The target is catechol 2,3-dioxygenase from Streptomycetaceae.

Target sequence: MYTDIPFIPRLAGVHHVTLPVGDPARSQAWYERVLGHHRIAEFTEGGAFAGIAMAHPGGGPVLCLRHDPALAAASAGFAWFSLGVPDLPALEALAARLDALGEPHGAVVRTTRGWLLPQLRDPDGHELRFATADEGPPPFRGQVLRLAGGREAPPRSRTA

Starting minibinder: MKEFNLTDKKSGFAVTIKYDEETDIFNVTAPYDPDEEALYILDKEEAKEFLDWIEDTFKDYEDSKILYDFLNDVYEQIEEAN

Modelled complex:
Amino acid sequence: MYTDIPFIPRLAGVHHVTLPVGDPARSQAWYERVLGHHRIAEFTEGGAFAGIAMAHPGGGPVLCLRHDPALAAASAGFAWFSLGVPDLPALEALAARLDALGEPHGAVVRTTRGWLLPQLRDPDGHELRFATADEGPPPFRGQVLRLAGGREAPPRSRTA
Amino acid sequence: MKEFNLTDKKSGFAVTIKYDEETDIFNVTAPYDPDEEALYILDKEEAKEFLDWIEDTFKDYEDSKILYDFLNDVYEQIEEAN
Repeated sequence: MYTDIPFIPRLAGVHHVTLPVGDPARSQAWYERVLGHHRIAEFTEGGAFAGIAMAHPGGGPVLCLRHDPALAAASAGFAWFSLGVPDLPALEALAARLDALGEPHGAVVRTTRGWLLPQLRDPDGHELRFATADEGPPPFRGQVLRLAGGREAPPRSRTA
Repeated sequence: MKEFNLTDKKSGFAVTIKYDEETDIFNVTAPYDPDEEALYILDKEEAKEFLDWIEDTFKDYEDSKILYDFLNDVYEQIEEAN
């Protein structure tokens, strides 16, 4: 009998994230310059270089940049995940930094999920999004999610 | 059907509230993610909670007149008997 095995598996969050990249050295330099990551490890496979791992001083999961030019090209433009920032001032400071570095990005916008900075792209075209972590959704029920493509859900009647 | 809109050019936040006077239902559309919108289907009490959330969220960021005019217009519908 295993006393440490609950009915629900015990998970401890995201351990690391892997992105395919065409040139790990180029990507390392970009993440260091733009976001302040630093390299913590290097991967080899069969004695050959395969990629790097990076950490951020603010925490979060390790970012692995795996050398795979074909997959990097195939996955360009996709927003795999969002990075949290503490609050709106931190998000605005990030936007100002991106402006100073000449890195294109979308406008800081307000959504029902908090403030969002979208459309920053790494060297392989992976979209990075940033969201404020200090806010939650509106405090009520009855939500219906509409997908991109512009079709509105029909109004509904409230029956007793 | 009455329609109320809050649009802040600086934040990009855009709320549309469509009020159905026959059912007393508020249909609220707001940004969820880039290219996605959330829809909330609210009764009067839930609509009031949503407006409270809007006020608390935007009181320090929105132009006060734009925010205040929007909030007052919708609160008037919540306070009216139908």

Every structure and outcome here comes from a computer's prediction of the interface, and none was confirmed by experiment.

The first variant, E37K, was predicted to boost binding. Glu37, on the binder's fourth strand, had only grazed the target's Leu145 and Arg146, whereas lysine rested against target Leu147. Lysine's long hydrocarbon stem may suit that greasy neighbor better than a carboxylate does. Elsewhere, binder Tyr32 and Trp53 gained hydrogen bonds to target Thr111 and Glu135, respectively. This became the current lead.

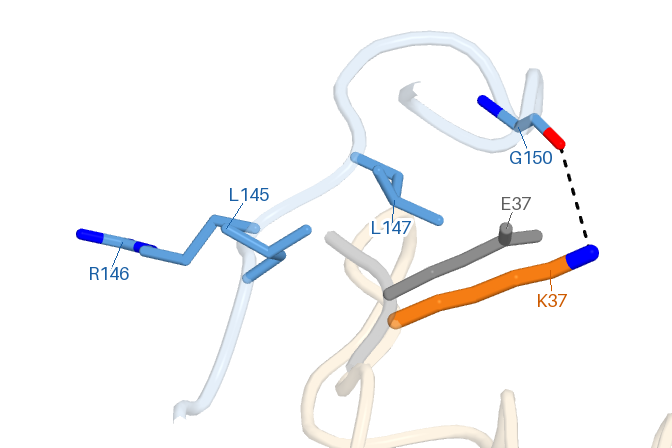
E37K, with the old side chain in gray, the new one in orange, and target Leu145, Arg146, Leu147 and Gly150 in blue. Dashes in these pictures mark polar contacts in a single prediction; some don't hold up in repeat predictions, and the text doesn't count them.

I25W+L39W+E46Y underperformed badly in silico. In the current lead, binder Leu39 lay against target Leu145 and Glu46, on the first helix, against target Phe140, while Ile25 had no lasting partner. With aromatic rings at all three positions, the binder could no longer be placed reliably. Crowding is plausible, but no single swap can be blamed.

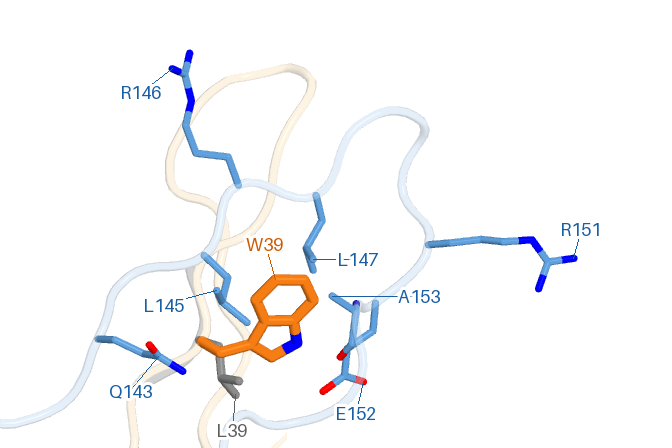
L39W overlaid on the current lead's pose, near target Gln143, Leu145 and Leu147.

With Y32Q alone, predicted affinity decreased sharply. Tyr32, on the binder's third strand, had leaned on target Arg113 and Val144 and hydrogen bonded through its backbone to target Thr111. The glutamine variant had no dependable binding mode. Since glutamine offers the same backbone, the likely loss was the broad ring, a good surface for both an arginine and a valine.

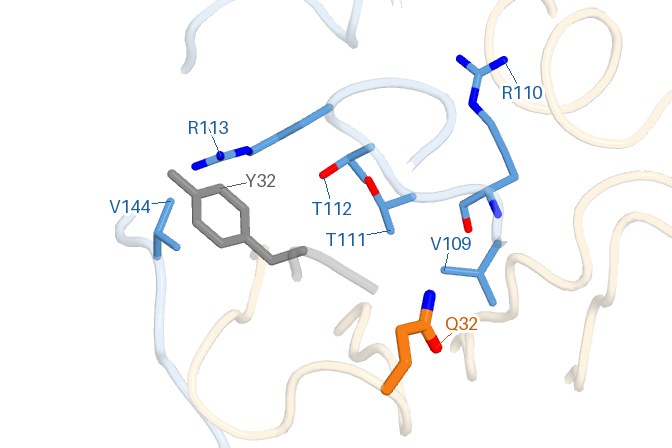
Y32Q overlaid on the current lead's pose, near target Thr111, Arg113 and Val144.

The predicted effect of F13I+I25R+D35E was strongly negative. Phe13, on the binder's second strand, had sat against target Arg110 and Thr111. Binder Asp35 only brushed target Leu147 and Gly150, and Ile25 made no regular contact. The variant's position on the target was uncertain. Losing the Phe13 ring is a reasonable suspect, though the other swaps may have contributed.

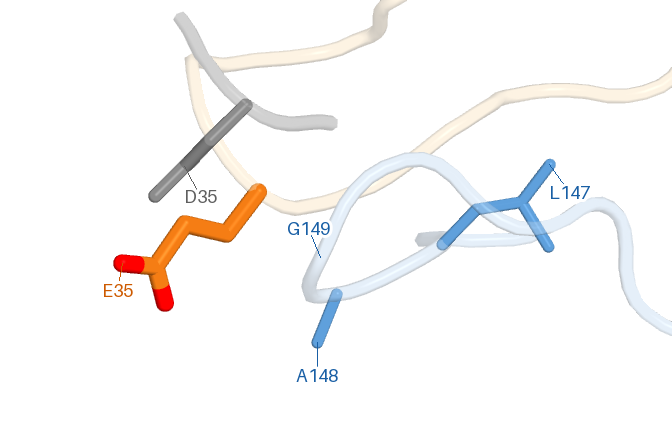
D35E superimposed on the current lead's pose, beside target Leu147, Ala148 and Gly149.

P34Y+Y40W outperformed the current lead in silico. In a binder loop, Pro34 had touched target Pro118 and Arg129. Tyrosine kept both, reached target Leu116 and Gln119, and hydrogen bonded to the latter. On the fourth strand, Trp40 retained Tyr40's contact with target Phe140 and added target Thr112.

Both larger side chains seem to have covered available surface, although their contributions cannot be separated. The pair was carried forward despite the loss of binder Tyr32's hydrogen bond to target Thr111 and binder Asp33's salt bridge to target Arg113.

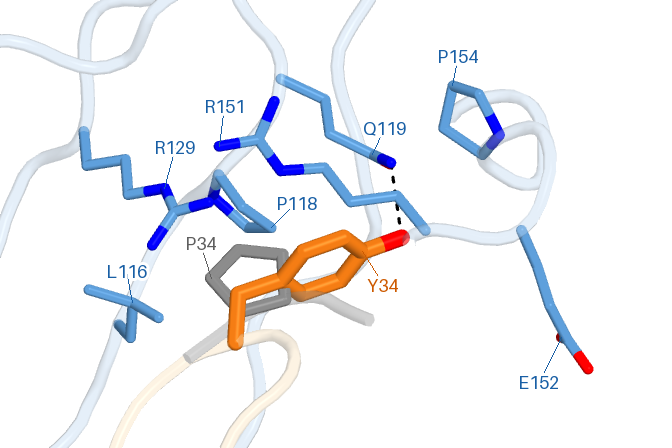
P34Y among target Leu116, Pro118, Gln119 and Arg129.

Predicted binding was reduced by Y32I+L42A+T57R. Binder Ile32 only skimmed target Arg113, where tyrosine had rested. Ala42 still touched target Phe140, as leucine had, but binder Glu49 lost contact with that ring. On the first helix, Arg57 formed new salt bridges to target Asp134 and Glu135, yet brought its positive charge close to target Arg110, which threonine had hardly reached. Repulsion or thinner packing may have outweighed those bridges.

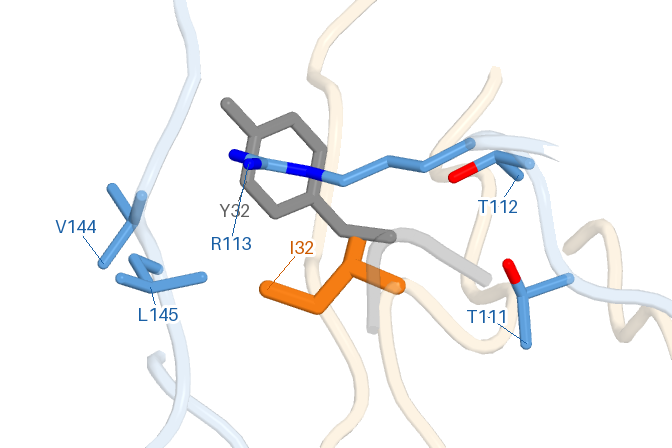
Y32I beside target Thr111, Thr112, Arg113 and Val144.

F13V+E49R was predicted to diminish binding greatly. Binder Phe13 had spanned target Arg110, Thr111 and Thr112, and Glu49, on the first helix, had met target Phe140. No trustworthy complex emerged after the swaps. Valine is probably too short to cover the same stretch of loop, although adding an arginine opposite an arginine-rich target could also have hurt.

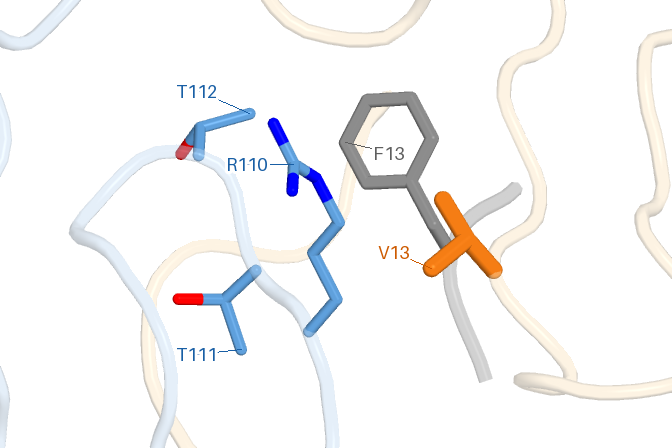
F13V next to target Arg110, Thr111 and Thr112.

For K9L+D33E+K37R, the predicted effect was negative. Binder Leu9 grazed target Arg156, where lysine had had no steady partner, and Glu33 preserved aspartate's salt bridge to target Arg129. Binder Lys37 was by now only lightly engaged, while arginine there made a backbone hydrogen bond with target Leu145 and lay against Leu147. These contacts do not explain the decline.

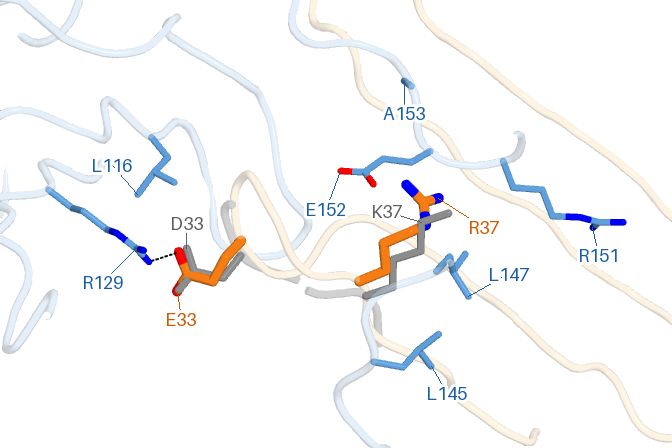
K37R and D33E, with target Arg129, Leu145 and Leu147.

Y32I+D33E+W40Y underperformed in silico. Binder Ile32 traded tyrosine's packing against target Arg113 for a backbone hydrogen bond to it and contact with Val144. Glu33 bridged to target Arg113 as well as Arg129. Returning binder position 40 to tyrosine kept target Phe140 but exchanged Thr112 for Gly142, and binder Glu49 again slipped off Phe140. The extra salt bridge apparently could not make up for less aromatic surface at positions 32 and 40.

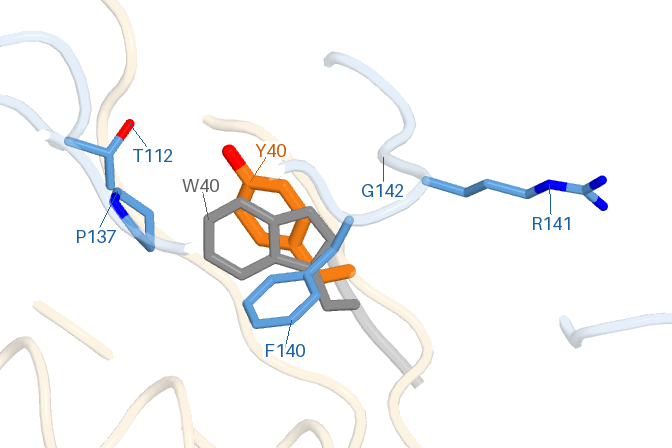
W40Y among target Thr112, Pro137, Phe140 and Gly142.

With Y32A+A38S+E46P, predicted affinity decreased steeply. The binder had no reliable placement once Tyr32, which lay on target Arg113, and Glu46, which lay on target Phe140, were gone. Binder Ala38 had made only glancing contact with target Val144. Removing the tyrosine ring echoed Y32Q, and proline, which lacks a backbone hydrogen bond donor, may also have disturbed the first helix.

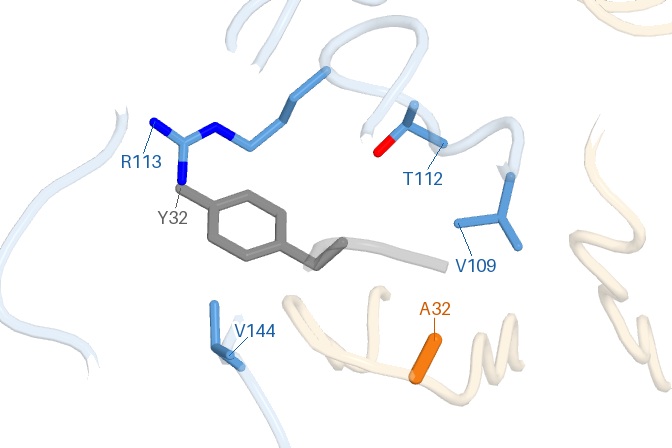
Y32A overlaid on the current lead's pose, near target Thr112, Arg113 and Val144.

T7S+K10F+Y61I was predicted to boost binding and became the current lead. Position 7 lies on the binder's first strand and the others in loops. None held a consistent target contact before or after, and binder Phe50 lost touch with target Pro137, so the contacts leave this gain unexplained.

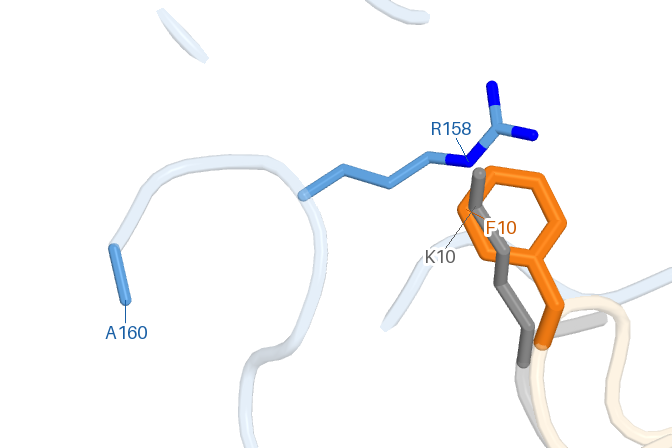
K10F, shown with target Arg158 and Ala160.

Predicted binding was greatly reduced by S11Y+F58Q. In a binder loop, Tyr11 kept serine's backbone hydrogen bond with target Arg110 and its contact with Trp115, while adding target Val108 and Val109. On the first helix, however, Gln58 scarcely reached target Arg110, which Phe58 had pressed against. Losing that ring may have cost more than the new contacts returned, or tyrosine may have fitted awkwardly in the loop.

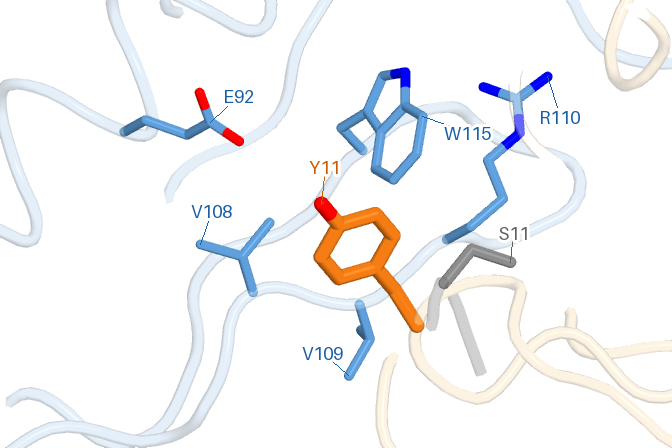
S11Y among target Val108, Val109, Arg110 and Trp115.

The single swap Y75R had a negative predicted effect. Neither residue at this site on the binder's second helix engaged the target. Farther away, binder Asp35 lost its backbone hydrogen bond with target Leu147, while binder Phe50 and Ile61 picked up target Pro137 and Trp115, respectively. The effect was presumably indirect, perhaps a shift in how the binder sat.

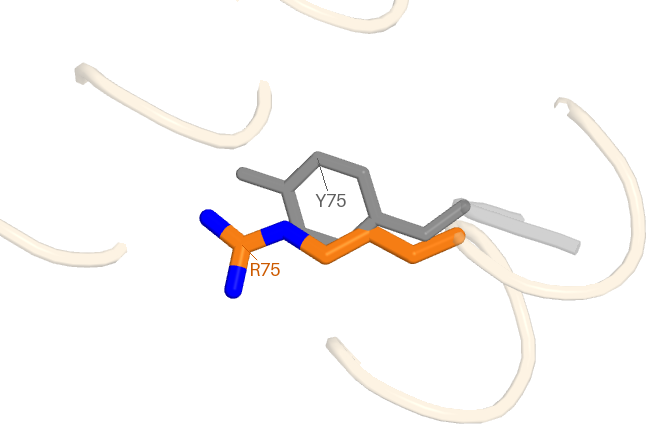
Y75R, with no target residue close enough to be drawn.

E49L was predicted to diminish binding. Binder Glu49 had only brushed target Pro138 and Phe140 in the current lead. Leucine settled against Phe140, and binder Phe50 regained target Pro137. Those changes look favorable and do not account for the result, though this helix position may simply suit an acidic side chain.

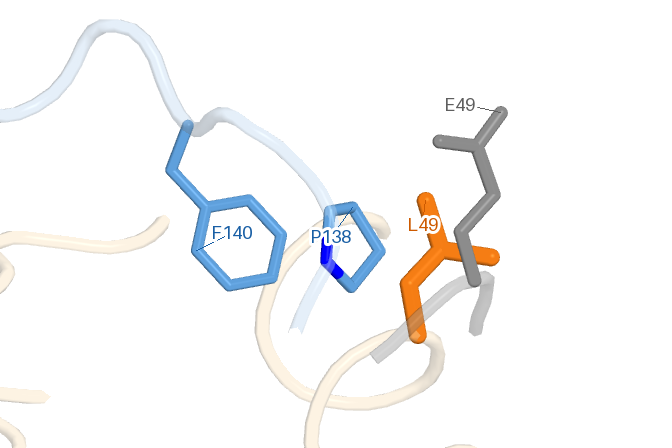
E49L beside target Pro138 and Phe140.

With I41W+Y75R+E80K, predicted affinity increased, and all three swaps were kept. On the binder's fourth strand, Trp41 maintained isoleucine's backbone hydrogen bond with target Arg141 and added packing against Arg141 and Gly142. Positions 75 and 80, on the second helix, stayed off the interface, and binder Trp53 lost a hydrogen bond to target Gly136. Because Y75R alone had underperformed, the new ring is an appealing explanation, but E80K or the combination could also be responsible.

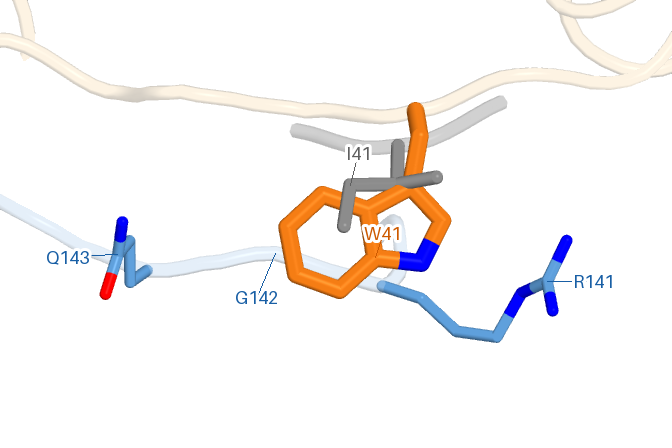
I41W alongside target Arg141, Gly142 and Gln143.

F13M+A38G+L39M underperformed by a wide margin in silico. Binder Phe13 had covered target Arg110 through Thr112, Ala38 had grazed target Gln143 and Val144, and Leu39 had paired its backbone with target Gln143 while touching Leu145. The variant yielded no convincing complex. Flexible methionines may have fitted these sites poorly, and glycine may have loosened the fourth strand.

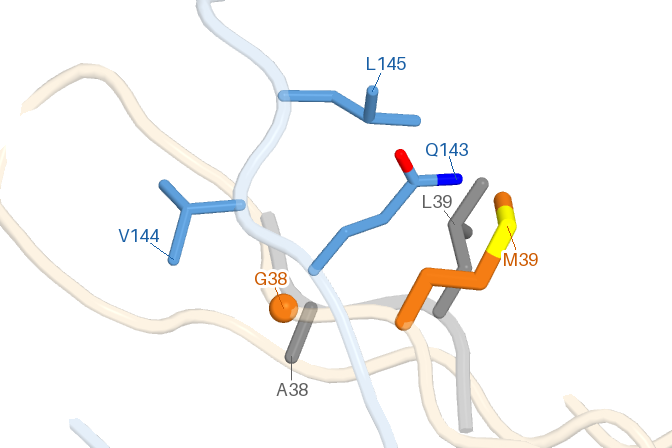
L39M and A38G, with target Gln143, Val144 and Leu145.

The best design overall carried T7S+K10F+P34Y+E37K+Y40W+I41W+Y61I+Y75R+E80K. Its predicted binding was greatly improved over the start, and its interface was modelled with confidence.

Final sequence: MKEFNLSDKFSGFAVTIKYDEETDIFNVTAPYDYDEKALWWLDKEEAKEFLDWIEDTFKDIEDSKILYDFLNDVREQIEKAN

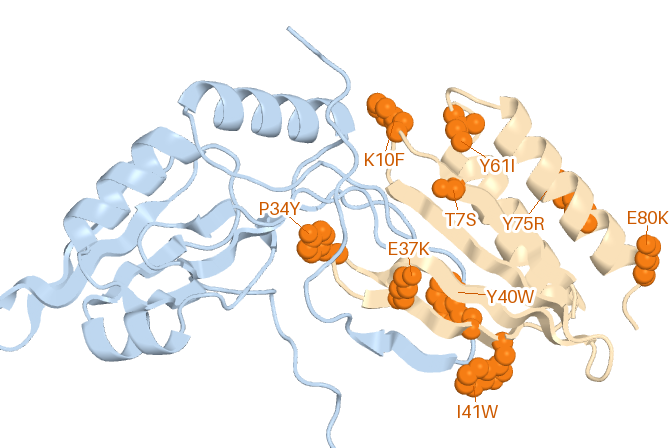
The whole final complex, with the target in pale blue, the binder in pale orange, and side chains that differ from the start as orange spheres.

For this target, the predictions favor a paired strand surrounded by aromatic side chains. Binder Asp35, Lys37, Leu39 and Trp41 made backbone hydrogen bonds with target Leu147, Leu145, Gln143 and Arg141, respectively, and Asp35 also formed a salt bridge with target Arg129. Along this stretch, lysine was preferred to glutamate at position 37.

The rings to preserve are binder Phe13 against target Arg110 through Thr112, Tyr32 against target Arg113 and Val144, and probably Phe58 against target Arg110. Every variant that replaced one of them underperformed, though only Tyr32 was tested alone. The predictions also favor binder Tyr34 near target Leu116, Pro118 and Gln119, Trp40 between target Thr112 and Phe140, and Trp41 over target Arg141, each of which arrived alongside other swaps. Binder Leu42, Glu46 and Phe50 completed the cover of target Phe140, Trp53 lay on target Thr112 and Pro137, and the small Ser11 paired its backbone with target Arg110.

The predictions argue against trading those rings for smaller or more flexible side chains. More tentatively, they disfavor replacing binder Leu39, Glu46 or Glu49, or putting glycine in the pairing strand or proline in the first helix. Extra salt bridges and hydrophobic contacts were not enough in themselves, as several variants gained them and still lost predicted affinity.